Researcher: The target is the FhaA N-terminal domain-containing protein from Actinomycetes.

Target sequence: MSLPSEVQDRLACVANLLARPGQLDGVRIRCCAELLRTAVERSVARACGAENTDRPVHALLISLPSHVDADLAHDASQLWHALSRAIRHHGYELTPTVAELTGWHADTASVAASLRPTLTLSGNIDLT

Starting binder sequence: MTEEARQLLSLFRNFHASGRRFSDDVLFQLLQIGRRNGFPEELLRRLVDEGVVPREVFEAAIRS

Modelled complex:
Amino acid sequence: MSLPSEVQDRLACVANLLARPGQLDGVRIRCCAELLRTAVERSVARACGAENTDRPVHALLISLPSHVDADLAHDASQLWHALSRAIRHHGYELTPTVAELTGWHADTASVAASLRPTLTLSGNIDLT
Amino acid sequence: MTEEARQLLSLFRNFHASGRRFSDDVLFQLLQIGRRNGFPEELLRRLVDEGVVPREVFEAAIRS
Repeated sequence: MSLPSEVQDRLACVANLLARPGQLDGVRIRCCAELLRTAVERSVARACGAENTDRPVHALLISLPSHVDADLAHDASQLWHALSRAIRHHGYELTPTVAELTGWHADTASVAASLRPTLTLSGNIDLT
Repeated sequence: MTEEARQLLSLFRNFHASGRRFSDDVLFQLLQIGRRNGFPEELLRRLVDEGVVPREVFEAAIRS
């Protein structure tokens, strides 16, 4: 139950941005996607035991299956790449919808929760 | 000023007017998004002058 504050704050900010009335503009889309991607990156780094390092995210994603279930590592990588595409869109690509961003918001919350170490509950020394 | 800069400026002002506050970590990231999207530093400084963004967060964002 202990998502880091940096992850929780980003999830809360995105929820706020998506709840605002009016049409979704490009800045709000980019802000949401970047905040979510950073939340994924921070969660991945924590799961790899690499918090506060300067290691590139793709190196952390490659390492992640050594730290967590391979399906979870794949899900985190897929989400990171989807968010990266949303950030890097090339002028003529379709912009993400509110529904897509809402889905990514929920996916980020789920992946971050699954990636958190279970150290408080798993004091049984199952983690190495 | 670009439309993206105008949208970001409006976003910050609307959040400030609503009384909602982002954490400094989130504000830092949002400011860096603005820099990456061509916000003139002068417009970002205006947000500090209006009290919308803490000076310390702004200075950290432009330094990086």

Modeller: All structures and outcomes here are computed predictions, untested by experiment.

Researcher: The first step is p.Gln29Ser, in the binder's second helix. Gln29 hydrogen-bonds to target Arg10, Thr38 and the Glu34 backbone, and rests against Leu35. How does serine fare?

Modeller: It scores below the starting design, so Gln29 stays. Serine keeps only the hydrogen bond to target Arg10, probably because it is too short to reach the other partners.

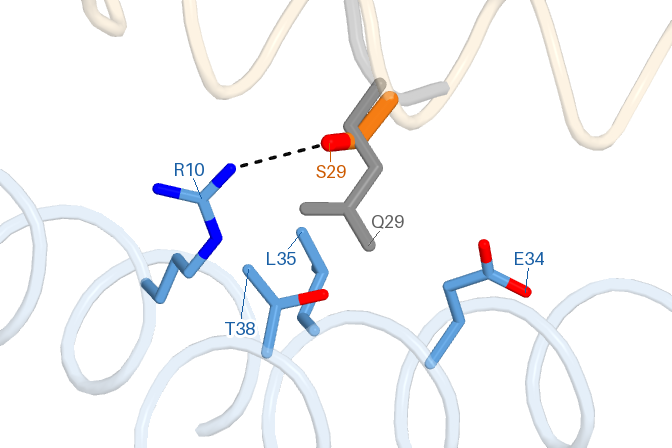
Binder p.Gln29Ser, with the old side chain in gray, the new in orange, and target Arg10, Glu34, Leu35 and Thr38 in blue. The close-ups each come from a single predicted structure, whose polar contacts are dashed; the description keeps to bonds found in a majority of the models.

Researcher: In the binder's first helix, Phe15 lies against target Asn16, Leu17 and Arg20. What does p.Phe15Ala do?

Modeller: Predicted affinity is about the same, and the change is not kept. Alanine makes no lasting target contact, which suggests the ring contributes little overall.

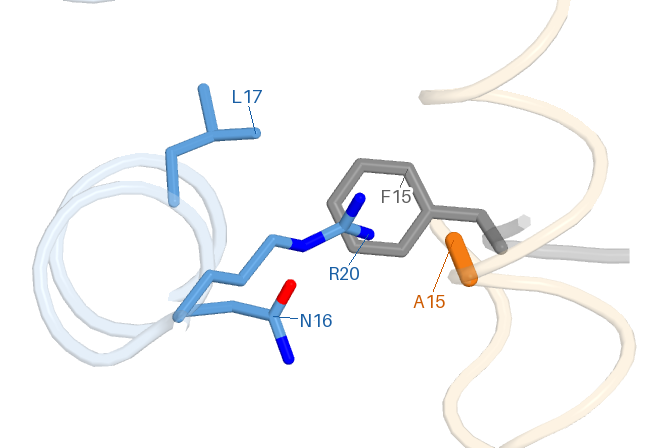
Binder p.Phe15Ala beside target Asn16, Leu17 and Arg20.

Researcher: What about p.Ser10Ala + p.Leu11Ile in the same helix? Ser10 has no regular partner, while Leu11 touches target Leu17.

Modeller: The pair is expected to enhance affinity and is carried forward. Ala10 grazes target Arg20, and Ile11 reaches target Arg28 as well as Leu17. Alanine may steady the helix and isoleucine may fit better, but their effects cannot be separated.

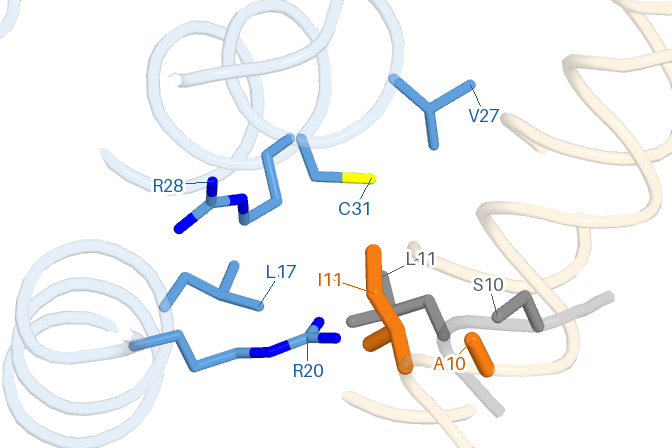
Binder p.Ser10Ala + p.Leu11Ile with target Leu17, Arg20, Val27, Arg28 and Cys31.

Researcher: How does p.Gln29Met do, replacing the glutamine that hydrogen-bonds to target Arg10, Glu34 and Thr38?

Modeller: It scores below the best design so far and is dropped. Methionine lies along target Glu34, Leu35 and Thr38 without those hydrogen bonds. Packing by this long, flexible side chain apparently does not make up the difference.

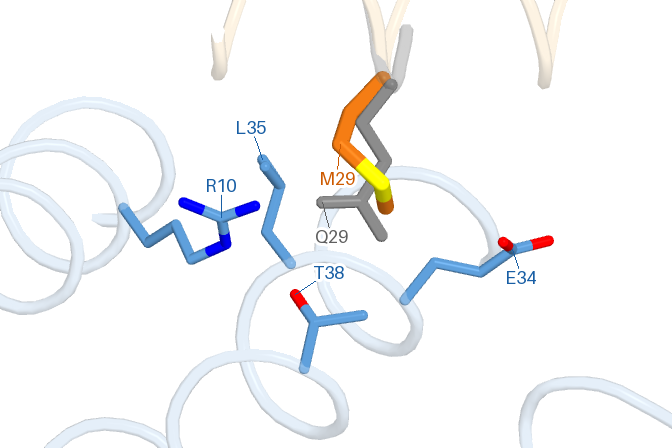
Binder p.Gln29Met among target Arg10, Glu34, Leu35 and Thr38.

Researcher: Val26, in the binder's second helix, nestles against target Asp9, Arg10 and Cys13. What happens with p.Val26Ala?

Modeller: That change is expected to reduce affinity greatly, so valine stays. Alanine only brushes target Arg10, Cys13 and Leu35. Removing valine's branches likely leaves a snug site underfilled.

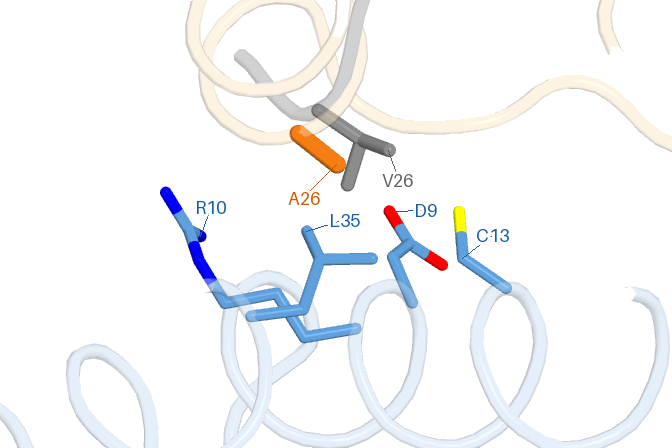
Binder p.Val26Ala with target Asp9, Arg10, Cys13 and Leu35.

Researcher: Next is p.Gln7Arg + p.Ile33His, one change in each helix. Gln7 contacts target Asp25 and Val27, and Ile33 contacts target Arg30, Cys31 and Glu34.

Modeller: This variant scores far below the best design so far, and neither change is kept. The binder sits differently: Arg7 forms a salt bridge with target Glu34 but approaches the target's positive Arg37, while His33 meets target Arg10 and Leu35. Either change could have upset the original packing.

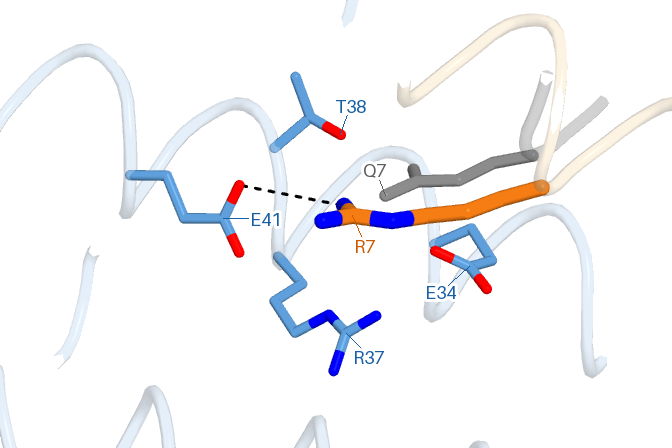
Binder p.Gln7Arg near target Glu34, Arg37, Thr38 and Glu41, with the old binder laid onto the new pose.

Researcher: Leu8, in the binder's first helix, touches target Val27. How does p.Leu8Phe compare?

Modeller: It scores above the best design so far and takes its place. Phe8 still touches target Val27, and binder Ile11 gains contact with target Cys31. The larger ring may help the helix settle on this nonpolar patch.

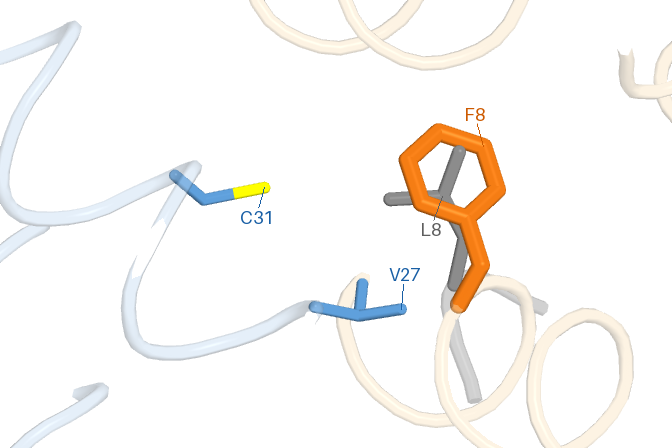
Binder p.Leu8Phe beside target Val27 and Cys31.

Researcher: And p.Gln29Val? The glutamine still has its hydrogen bonds and leans on target Leu35 and Thr38.

Modeller: The two designs score about level, so Gln29 remains. Valine touches only target Leu35, and binder Asp25 loses its salt bridge to target Arg42. The contacts do not explain why valine is tolerated when serine and methionine are not, though the binder around it now differs. Glutamine's hydrogen bonds appear dispensable here.

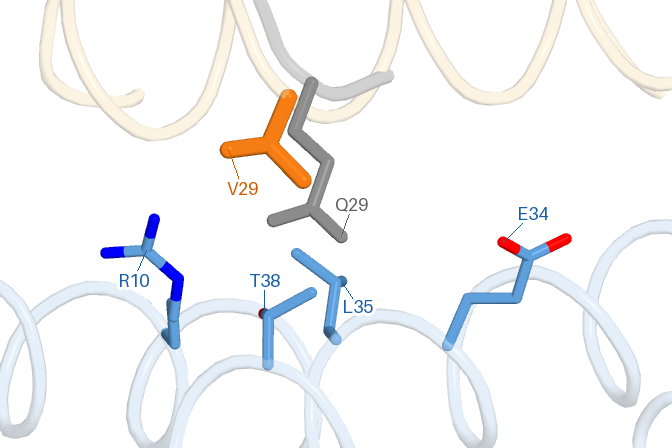
Binder p.Gln29Val with target Arg10, Glu34, Leu35 and Thr38.

Researcher: Asn14, in the binder's first helix, rests on target Arg20. What does p.Asn14Met bring?

Modeller: Expected affinity is essentially unchanged, and asparagine stays. Methionine rests on the same arginine, so this contact seems to accept either a polar or a nonpolar side chain.

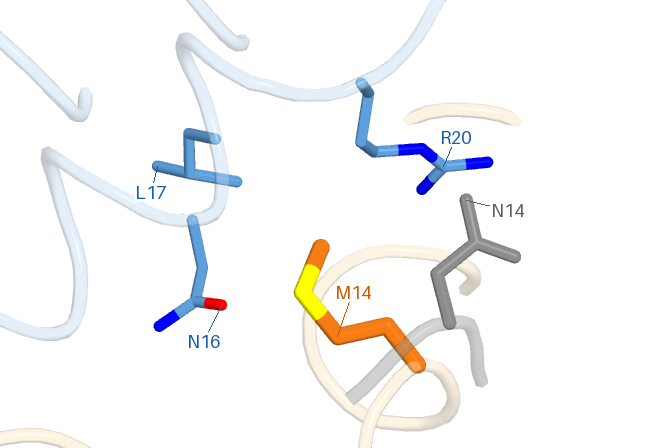
Binder p.Asn14Met near target Asn16, Leu17 and Arg20.

Researcher: Arg36, in the binder's second helix, forms a salt bridge with target Glu34. What follows from p.Arg36Asp?

Modeller: It is expected to reduce affinity sharply and is discarded. The binder can no longer be placed reliably on the target. A likely cause is that aspartate turns attraction to target Glu34 into repulsion.

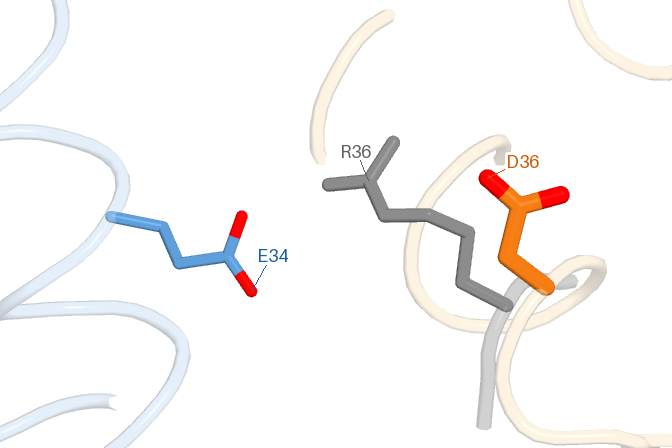
Binder p.Arg36Asp near target Glu34, with the variant laid onto the earlier design's pose.

Researcher: The next step is p.Ala5Glu, early in the binder's first helix, where alanine has no persistent target contact.

Modeller: This scores above the best design so far and is kept. Glu5 has no persistent contact either, so contacts do not explain the gain. An effect on the helix or on overall charge is possible.

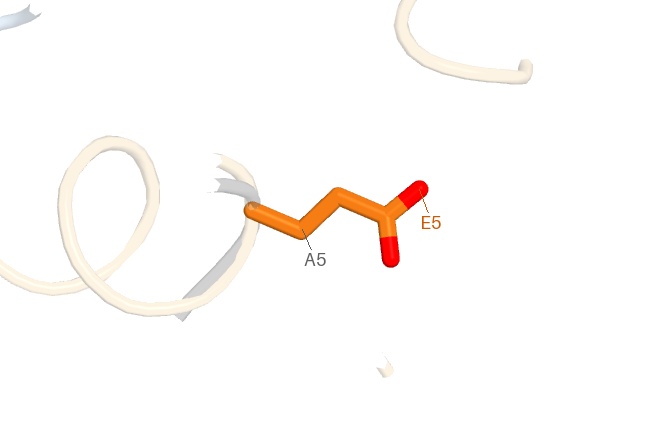
Binder p.Ala5Glu, with no target residue close enough to draw.

Researcher: What about p.Val26Glu, at the valine lying against target Asp9, Arg10 and Cys13?

Modeller: Glutamate scores far below valine and is not adopted. No dependable binding arrangement emerges. A longer, charged side chain probably fits poorly in this tight spot beside target Asp9, even with Arg10 nearby.

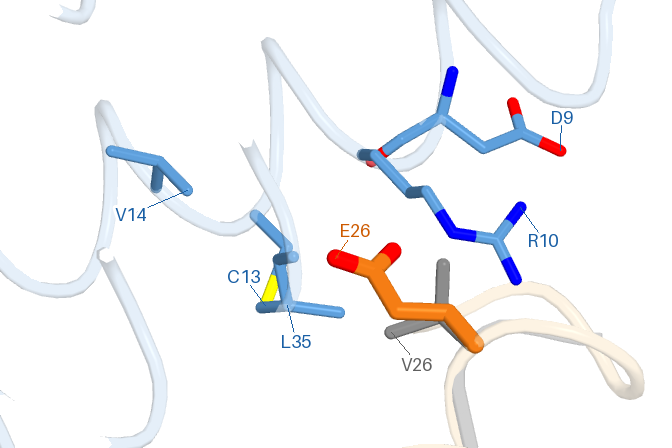
Binder p.Val26Glu laid onto the earlier design's pose, with target Asp9, Arg10, Cys13, Val14 and Leu35.

Researcher: Consider p.Phe22Trp + p.Asn37Met. Phe22, in the binder's loop, touches target Cys13 and Asn16. Asn37, in its second helix, hydrogen-bonds to target Arg30.

Modeller: Together they leave predicted affinity about where it is, so neither is carried forward. Trp22 adds target Ala12 to the ring's contacts, and Met37 trades the hydrogen bond for packing against target Val27 and Arg30. Meanwhile, binder Ser23 loses its packing against target Asp9, and binder Arg36 nears the like-charged target Arg30. Gains and losses may cancel.

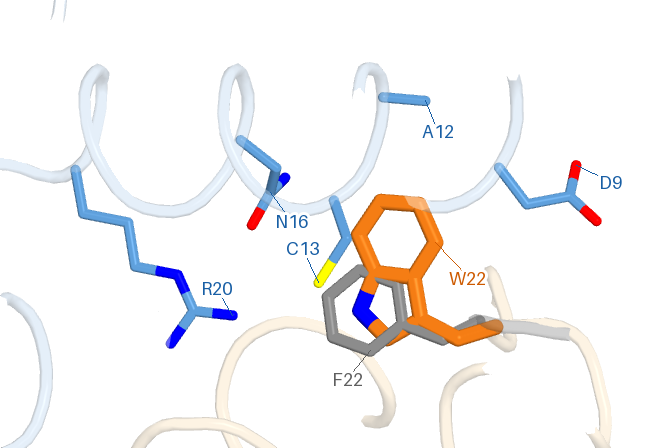
Binder p.Phe22Trp with target Asp9, Ala12, Cys13, Asn16 and Arg20.

Researcher: The binder's Asp25, in the second helix, forms salt bridges with target Arg10 and Arg42 but lies near the target's negative Glu6. How does p.Asp25Asn fare?

Modeller: It is expected to reduce affinity, so aspartate stays. Asparagine only skims target Glu6, Asp9 and Arg10. Other contacts shift both ways: binder Phe8 gains target Cys31, for example, while binder Val26 loses target Arg10. The lost attraction seems to outweigh any relief from repulsion.

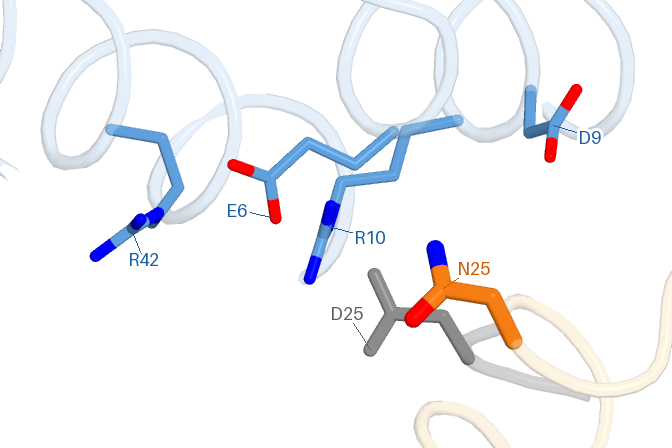
Binder p.Asp25Asn among target Glu6, Asp9, Arg10 and Arg42.

Researcher: What of p.Phe15Ala + p.Asn37Met? Phe15 now makes only glancing contact with target Arg20, and Asn37 hydrogen-bonds to target Arg30.

Modeller: The combination scores above the best design so far, and both changes are kept. Ala15 has no stable contact, while Met37 lies against target Val27 and Arg30. Binder Ile11 gains contact with target Arg28 but loses a backbone hydrogen bond to target Arg20, and binder Arg36 again nears target Arg30. Methionine's packing may help, but each change also appears in an earlier neutral step, so the benefit may depend on the pairing or the surrounding sequence.

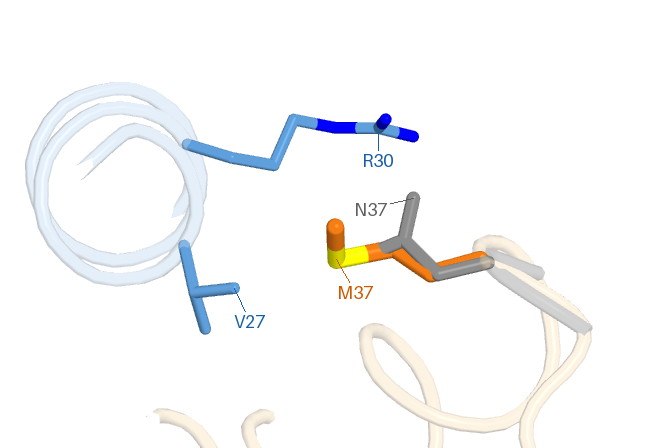
Binder p.Asn37Met beside target Val27 and Arg30.

Researcher: Back in the binder's loop, Phe22 covers target Cys13 and Asn16. What does p.Phe22Asn do?

Modeller: It scores far below the best design so far, and phenylalanine is retained. The binder's position becomes uncertain. A small polar amide presumably cannot replace the broad surface that phenylalanine or tryptophan offers.

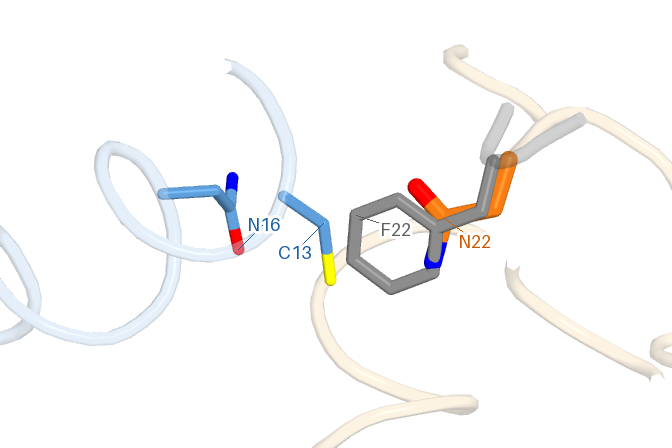
Binder p.Phe22Asn laid onto the earlier design's pose, near target Cys13 and Asn16.

Researcher: And p.Glu4Val + p.Val26Arg? Glu4, in the binder's first helix, touches target Val27, and Val26 still meets target Asp9, Arg10 and Cys13.

Modeller: This pair is expected to reduce affinity greatly and is set aside. The prediction settles on no trustworthy placement. A bulky positive residue beside target Arg10 is a plausible cause, given the other results at binder position 26, but p.Glu4Val may contribute.

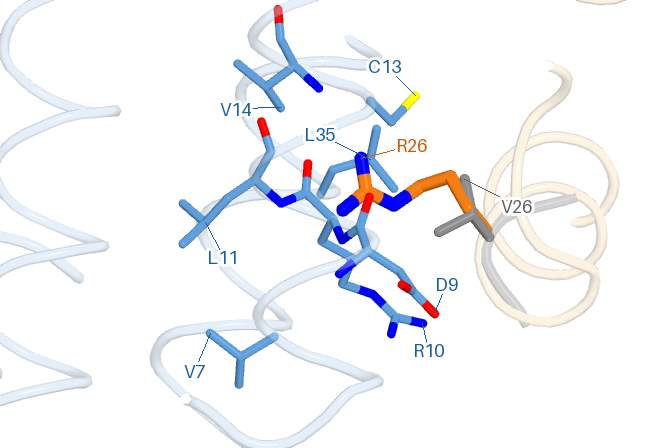
Binder p.Val26Arg laid onto the earlier design's pose, with target residues including Asp9, Arg10, Cys13 and Leu35.

Researcher: Which design is best overall?

Modeller: The one carrying p.Ala5Glu + p.Leu8Phe + p.Ser10Ala + p.Leu11Ile + p.Phe15Ala + p.Asn37Met. It scores far above the start, and its interface is predicted with confidence.

Final sequence: MTEEERQFLAIFRNAHASGRRFSDDVLFQLLQIGRRMGFPEELLRRLVDEGVVPREVFEAAIRS

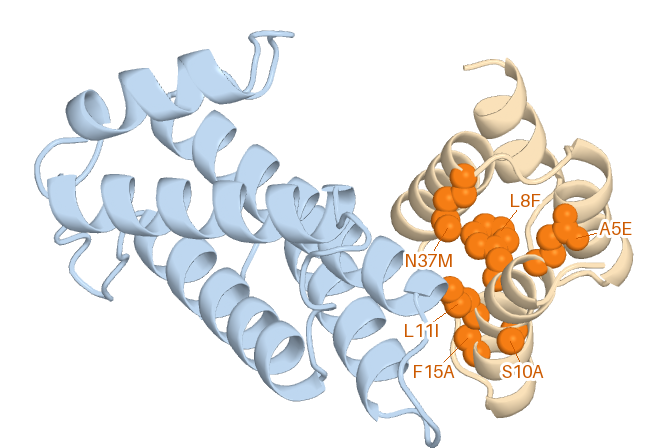
The whole final complex, with the target pale blue, the binder pale orange and side chains that differ from the start as orange spheres.

Researcher: What does this target want from a binder?

Modeller: The predictions favor close nonpolar packing flanked by matched charges. Around target Cys13, that means a compact, branched valine at binder position 26 and an aromatic ring at 22. Across target Leu17, Val27 and Cys31, the best design presents hydrophobic Phe8, Ile11, Leu30, Ile33 and Met37, though of these only Phe8 has its benefit isolated.

For charge, they favor binder Asp25 facing target Arg10, and binder Arg36 facing target Glu34. Binder position 29 suits hydrogen-bonding glutamine and tolerates valine, positions 14 and 15 are permissive, and glutamate is favored at 5 without a direct partner.

They argue against shrinking or charging binder Val26, putting a small polar residue at 22, neutralizing 25, reversing the charge at 36, using serine or methionine at 29, and pairing arginine at 7 with histidine at 33.